# Minibinder variants against a HicB-like antitoxin

The target was a protein containing a HicB-like antitoxin domain.

Target sequence: MLKSYPVIFHKEEEGYWVEFPEFGGGTQGEDLEEAMKNARQMLESVLASYLDEGLVLPISSDIQKISVEDGFATMIQADPSPYLKNNKAIRKNVTVPEWLIRLADRDRVNYSEVLTKALEKKLQL

Starting minibinder sequence: DIESERKVFERMLEFSLSLFAKKFGLSDKKKQEIFDEVLKMVPKGDLAVAIRIKGKSLIIKTQNGNVYEVNKDDNFIVKKIK

The two are predicted to dock like this:
Amino acid sequence: MLKSYPVIFHKEEEGYWVEFPEFGGGTQGEDLEEAMKNARQMLESVLASYLDEGLVLPISSDIQKISVEDGFATMIQADPSPYLKNNKAIRKNVTVPEWLIRLADRDRVNYSEVLTKALEKKLQL
Amino acid sequence: DIESERKVFERMLEFSLSLFAKKFGLSDKKKQEIFDEVLKMVPKGDLAVAIRIKGKSLIIKTQNGNVYEVNKDDNFIVKKIK
Repeated sequence: MLKSYPVIFHKEEEGYWVEFPEFGGGTQGEDLEEAMKNARQMLESVLASYLDEGLVLPISSDIQKISVEDGFATMIQADPSPYLKNNKAIRKNVTVPEWLIRLADRDRVNYSEVLTKALEKKLQL
Repeated sequence: DIESERKVFERMLEFSLSLFAKKFGLSDKKKQEIFDEVLKMVPKGDLAVAIRIKGKSLIIKTQNGNVYEVNKDDNFIVKKIK
């Protein structure tokens, strides 16, 4: 699961300060590479916390509409999956029309994979 | 839900405090002491909107306008400065 959010980089005397418009947190690095790494890791951790707590993820802002007076904005892509604490698979019983199940079985469809992808898409994850 | 949002704050704080502790060579014990003290001072209903390391300080701003600081020169004591 990959999510992209804008972040704002501010150049400082001792490196970069990085601001997260949607989450209110921040991070920093002594150079651009460290700041990018820390920003991705913090974004992953915050996203995982939202998902673990059942909170709705903020809608990613349109980077073209972010006004930056002193610095620059960029998109950071992050995968919170490795940081999820509630990532254990849980059984759910569902009812699906028999004709569709027969076609799915013929094609050897992985039901859990398809359902997971569909849920992620429906929840805009 | 205030409990869920508090957990998000705790993760953000833990991440930022880990970077702060690395920058100033703080032990895991000292890091945990600072973490616990911040959680004592910041009410559960007062969500963080920014956590930042600036110079020698870790600065926490909340949605209610409160500001907390942990500064190296004050022996890393957690203070409410606004």

All structures and outcomes here were predicted rather than measured, so real binding may differ.

## The first helix and first strand

Against the target, the L19I variant was predicted to perform on par with the starting design, which remained the current lead. Leu19, in the binder's first helix, rested against target Asn38, and the similarly sized isoleucine did the same.

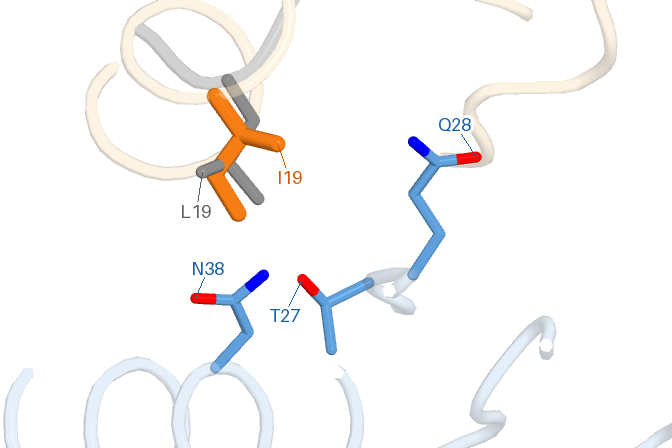
L19I beside target Thr27, Gln28 and Asn38, with the old side chain in gray, the new one in orange and target residues in blue. Throughout, dashed lines are the polar contacts of just the one model drawn; the description keeps to bonds found in a majority of the models.

With V8I introduced, predicted binding held steady. Val8, earlier in that helix, touched target Ser49 and Tyr50. Isoleucine kept only Tyr50, while binder Ser4 gained a hydrogen bond to target Glu53. These small changes may have offset each other, and the mutation was not kept.

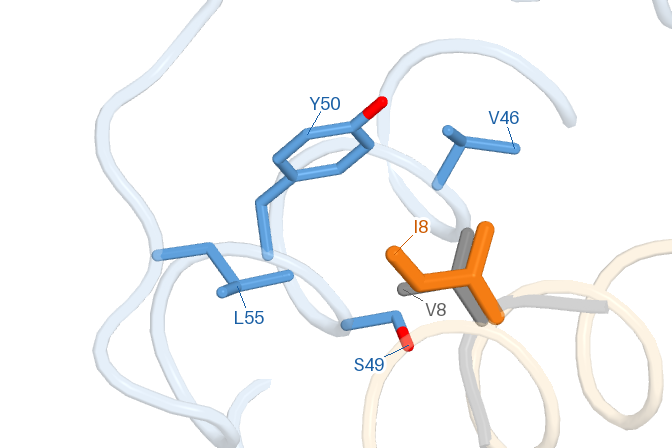
V8I with target Val46, Ser49, Tyr50 and Leu55.

K23R left the binder's modelled affinity about the same. Lys23, in the first helix, had no consistent partner, and arginine only grazed target Gln28 and Glu30. Exchanging positive side chains at the rim apparently mattered little, and lysine stayed.

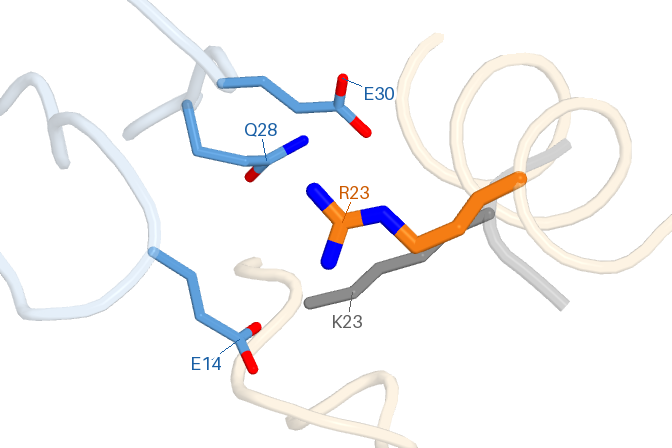
K23R with target Glu14, Gln28 and Glu30.

The R11D+R52F variant performed worse than the current lead in the prediction. On the binder's helix, Arg11 had formed a salt bridge with target Asp52, hydrogen-bonded to the backbone of Ser45 and leaned on Ala48 and Ser49. On the binder's first strand, Arg52 had paired with target Glu12 and lain against Trp17. The variant could not be placed reliably, so its contacts were unknown, and neither mutation could be blamed alone.

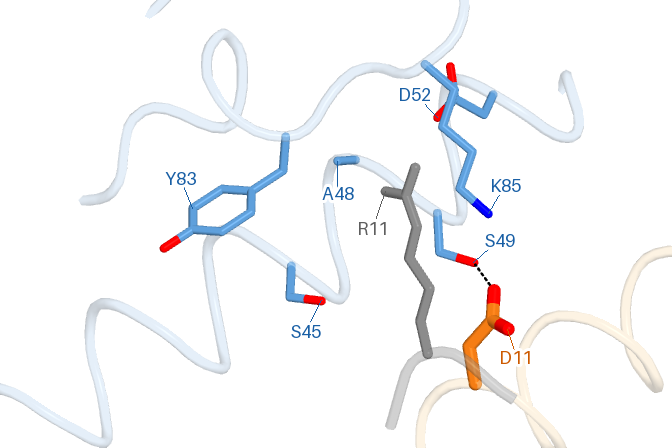
R11D with target Ser45, Ala48, Ser49, Asp52, Tyr83 and Lys85.

Introducing R11E gave no clear change in computed binding, and the lead kept arginine. Glutamate touched target Ser45 and Ser49 but gave up the salt bridge and hydrogen bond, so neither seemed essential. Arg11 had also sat near the positive target Lys85, and relieving that repulsion may have compensated.

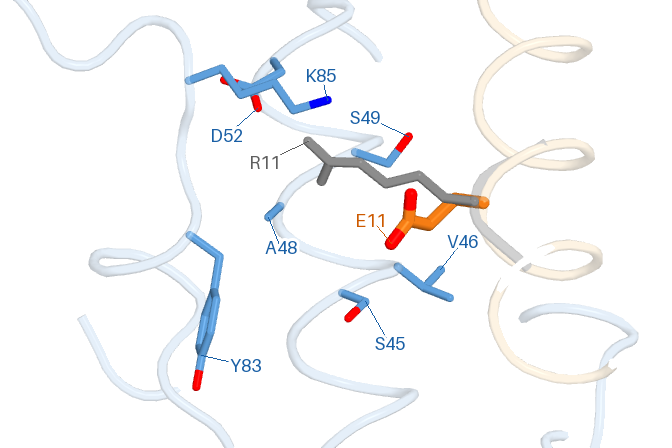
R11E with target Ser45, Ser49, Asp52, Lys85 and their neighbors.

I53M+K56N kept predicted affinity where it was, and neither mutation was adopted. On the binder's strand, methionine preserved the contact of Ile53 with target Gln28 and added a hydrogen bond to it through its own backbone, without evident benefit. Binder position 56, in a loop, had no lasting target contact with either side chain.

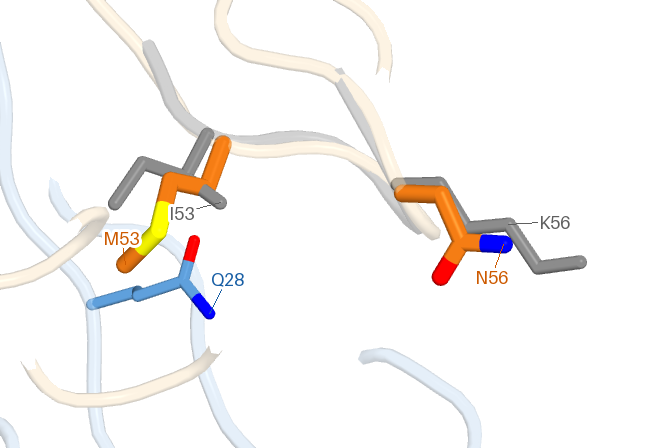
I53M+K56N with target Gln28.

The V8I+L19M variant was modelled as level with the current lead and did not replace it. Ile8 added target Leu55 to valine's contacts with Ser49 and Tyr50, while Met19 met target Asn38 as leucine had. Binder Lys7 gained a salt bridge to target Glu53, and binder Arg11 lost touch with target Ala48. Both mutated positions appeared to tolerate conservative hydrophobic swaps.

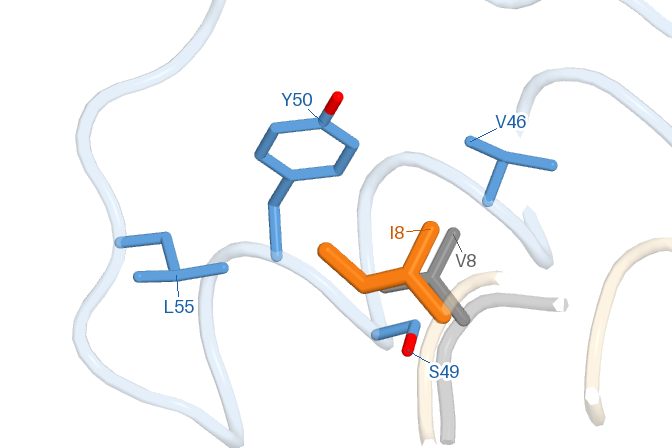
V8I from the double mutant, with target Val46, Ser49, Tyr50 and Leu55.

When R11F went in, predicted binding loosened. Phenylalanine could not supply arginine's polar bonds to target Ser45 and Asp52, and no dependable binding arrangement emerged. Since glutamate had been tolerated without those bonds, a rigid, nonpolar ring in polar surroundings was the likelier problem.

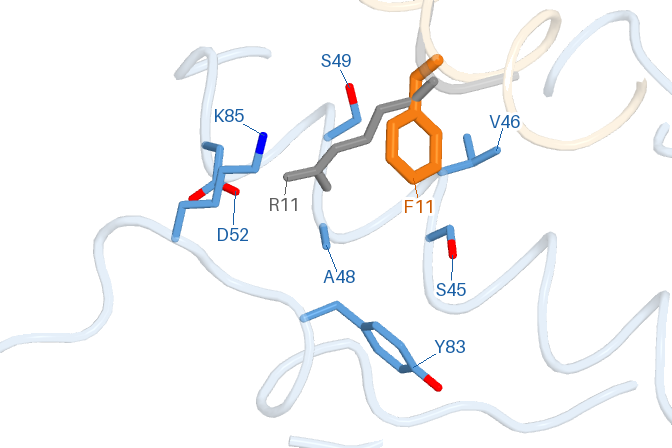
R11F with target Ser45, Ala48, Ser49, Asp52 and their neighbors.

## The helix's N-terminal turns and the strand pairing

S4A+E5W raised the binder's predicted affinity, and this variant became the current lead. Near the start of the helix, Ala4 kept serine's contacts with target Glu53 and Leu55. Binder Glu5 had only brushed Leu55, whereas tryptophan settled against both target Tyr50 and Leu55. A large aromatic ring plausibly suited that hydrophobic patch better than a carboxylate. Alanine also favors helices more than serine does, though, and this variant did not separate the two effects.

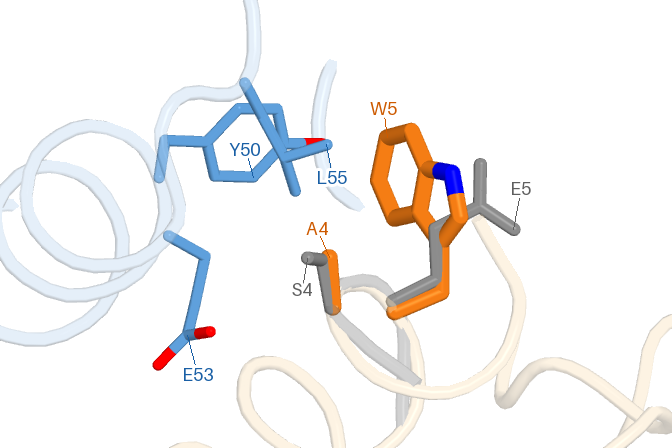
S4A+E5W with target Tyr50, Glu53 and Leu55.

Against the target, the R11Y variant was predicted to fall short of the new lead. Tyrosine retained arginine's contacts with target Ala48, Ser49 and Lys85. However, the salt bridge to Asp52 became a hydrogen bond, and the bond that this lead's Arg11 made to the backbone of target Tyr83 disappeared. Together with R11F and R11E, this suggested that flexible, charged side chains fitted here better than rings.

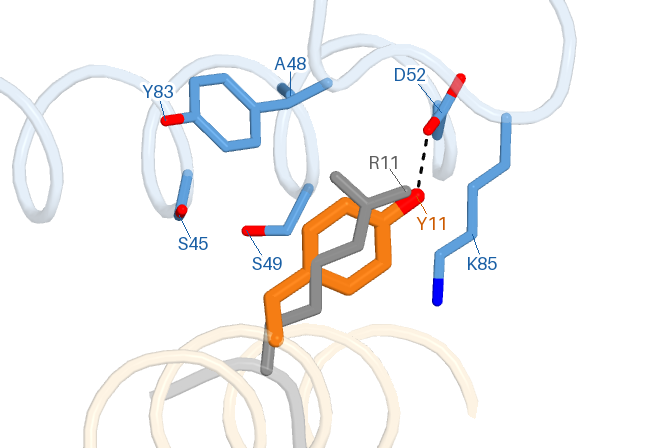
R11Y with target Ser45, Ala48, Ser49, Asp52, Tyr83 and Lys85.

With A4Y+V49G in place, modelled binding stayed level, so the lead was unchanged. Tyr4 touched target Glu53 and Leu55 as alanine had, although binder Val8 lost contact with target Ser49. On the binder's strand, Gly49 kept valine's hydrogen bond to target Gly25. That bond joined two backbones, which may explain why the side chain could go.

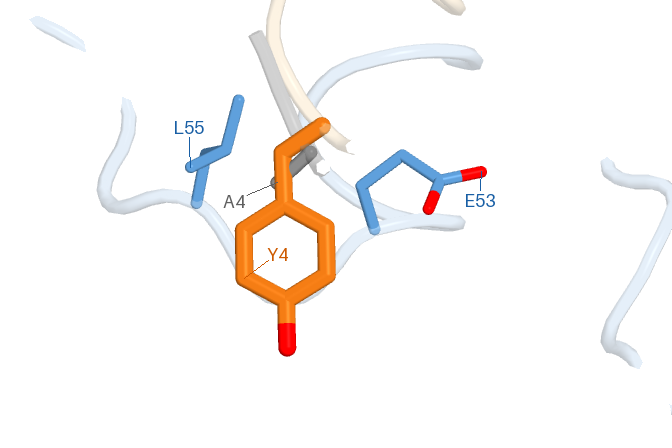
A4Y with target Glu53 and Leu55.

A50K increased predicted affinity by a large margin and joined S4A+E5W in the current lead. Ala50, on the binder's strand, had scarcely reached target Gly25, while lysine lay against target Trp17. Binder Met12 also gained contact with target Phe23, and binder Ile51 formed a backbone hydrogen bond with target Gly25, though binder Val8 stopped packing against target Ser49. Lysine's long aliphatic stem and positive tip both suit an aromatic face, so it may have helped seat the strand.

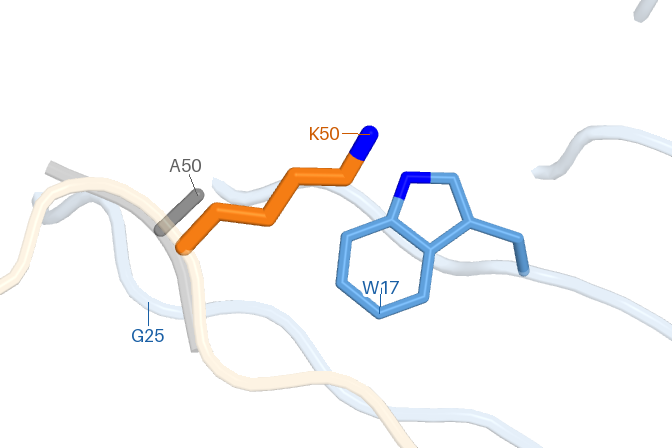
A50K with target Trp17 and Gly25.

## Along the helix face

The A4M+F15V variant fared far worse than the current lead in the model. Met4 kept alanine's contacts with target Glu53 and Leu55. In mid-helix, Phe15 had spanned target Asn38, Gln41 and Met42, but valine reached only Met42. Contacts shifted elsewhere too: binder Met12 left target Phe23, and the binder's strand traded the backbone bond from Val49 to target Gly25 for one from Lys50 to target Gly24. Losing the ring's broad coverage was a plausible cause, but A4M could have contributed.

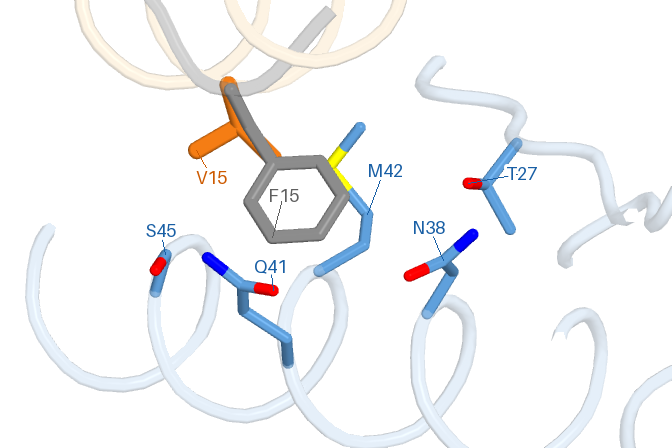
F15V with target Thr27, Asn38, Gln41, Met42 and Ser45.

Introducing F15D made predicted binding much looser. Aspartate hydrogen-bonded to target Ser45 but lost all of phenylalanine's packing. Gains elsewhere, including a salt bridge from binder Lys50 to target Glu19, did not make up for it. This single mutation supported the idea that the surface around target Met42 preferred a large nonpolar partner to a short, charged one.

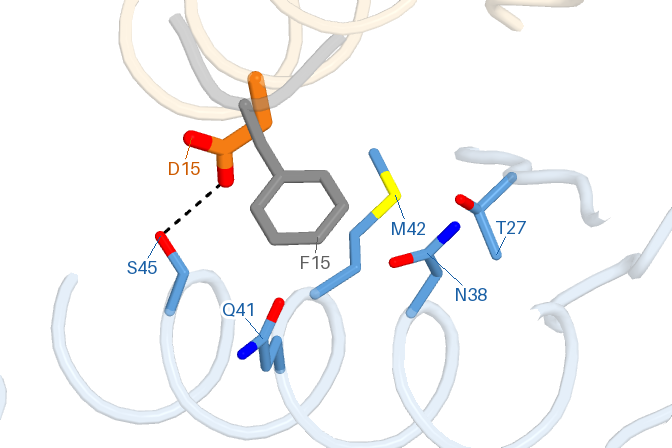
F15D with target Thr27, Asn38, Gln41, Met42 and Ser45.

V8Y lowered the binder's computed affinity. In the current lead, Val8 touched target Tyr50 and hydrogen-bonded through its backbone to Ser49. Tyrosine lost that bond, kept Tyr50, and reached target Val46 and the backbone of Phe23. Meanwhile, binder Met12 lost Phe23, and binder Ile51 lost its bond to target Gly25. Isoleucine had been tolerated earlier, so the larger ring may have unsettled nearby contacts.

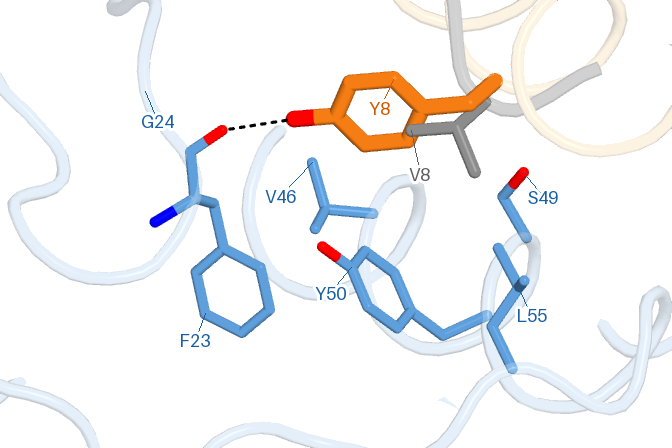
V8Y with target Phe23, Gly24, Val46, Ser49, Tyr50 and Leu55.

Against the target, the A4L variant was predicted to do far worse than the current lead. Where alanine had touched target Glu53 and Leu55, leucine took up Tyr50 and Leu55, and binder Trp5 lost both of those partners. Leucine seemed to compete with tryptophan for the same patch. Size alone was an unlikely explanation, since tyrosine had been tolerated in A4Y+V49G, where Trp5 kept its contacts.

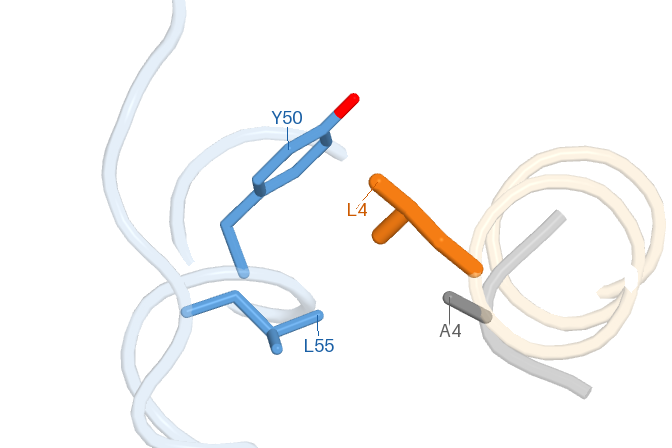
A4L with target Tyr50 and Leu55, the old binder superimposed on the new pose.

When W5E+D73K went in, modelled binding weakened sharply. Glu5 made no stable target contact, giving up tryptophan's hold on target Tyr50 and Leu55, and binder Ile51 lost its backbone bond to target Gly25. Binder position 73, in a loop, had no regular target partner before or after. That pointed to the loss of Trp5, although an indirect effect of D73K could not be excluded.

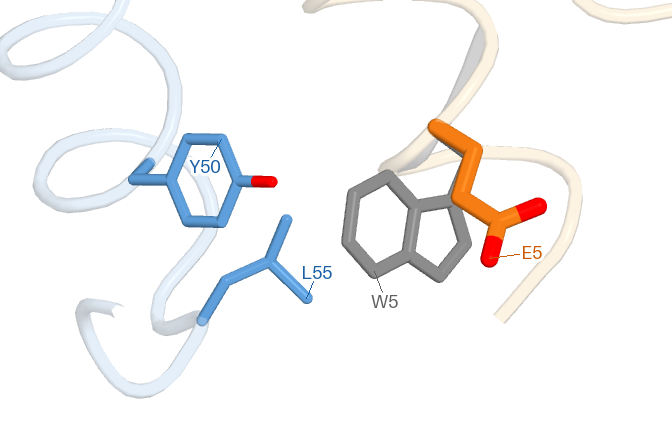
W5E with target Tyr50 and Leu55.

S16Q improved predicted affinity and was carried into the lead. Ser16, in the binder's helix, had only skimmed target Gly26 and Met42. Glutamine hydrogen-bonded to target Thr27, Gln28 and the backbone of Gly26, while resting against Thr27 and Met42. Its extra length probably brought an amide, able to donate and accept hydrogen bonds, to partners beyond serine's reach. The gain came despite lost hydrogen bonds from binder Val8 to target Ser49 and from binder Arg11 to target Tyr83.

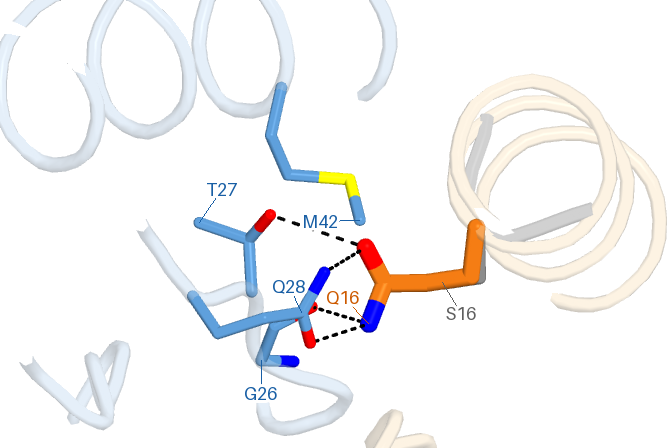
S16Q with target Gly26, Thr27, Gln28 and Met42.

## The whole interface

The best design overall carried S4A+E5W+S16Q+A50K. It was predicted to bind far better than the starting design, and its interface was modelled with confidence.

Final sequence: DIEAWRKVFERMLEFQLSLFAKKFGLSDKKKQEIFDEVLKMVPKGDLAVKIRIKGKSLIIKTQNGNVYEVNKDDNFIVKKIK

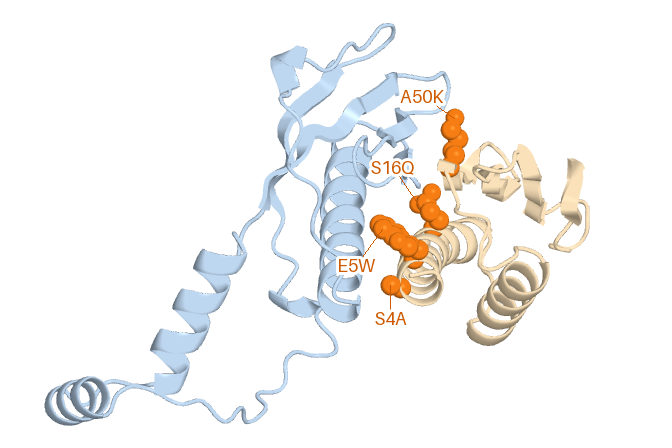
The final complex, with the target in pale blue, the binder in pale orange and side chains that differ from the start as orange spheres.

The predictions favored a binder that engaged this target with both a helix and a strand. On the helix, that meant a large aromatic at position 5 for target Tyr50 and Leu55, with alanine beside it at 4 and a modest aliphatic residue at 8. Binder Met12 and Phe15 supplied hydrophobic cover around target Met42. Position 11 suited a flexible, charged side chain, and position 16 suited a glutamine reaching target Gly26 through Gln28. On the strand, the favored arrangement had backbone bonds from positions 49 and 51 to target Gly25, and long, positive side chains at 50 and 52 against target Trp17, with Arg52 also paired to target Glu12.

Conservative swaps at binder positions 8, 19, 23 and 53 brought no predicted gain. The predictions argued against leucine at 4, tyrosine at 8, phenylalanine or tyrosine at 11, and variants that gave up the rings of Trp5 or Phe15.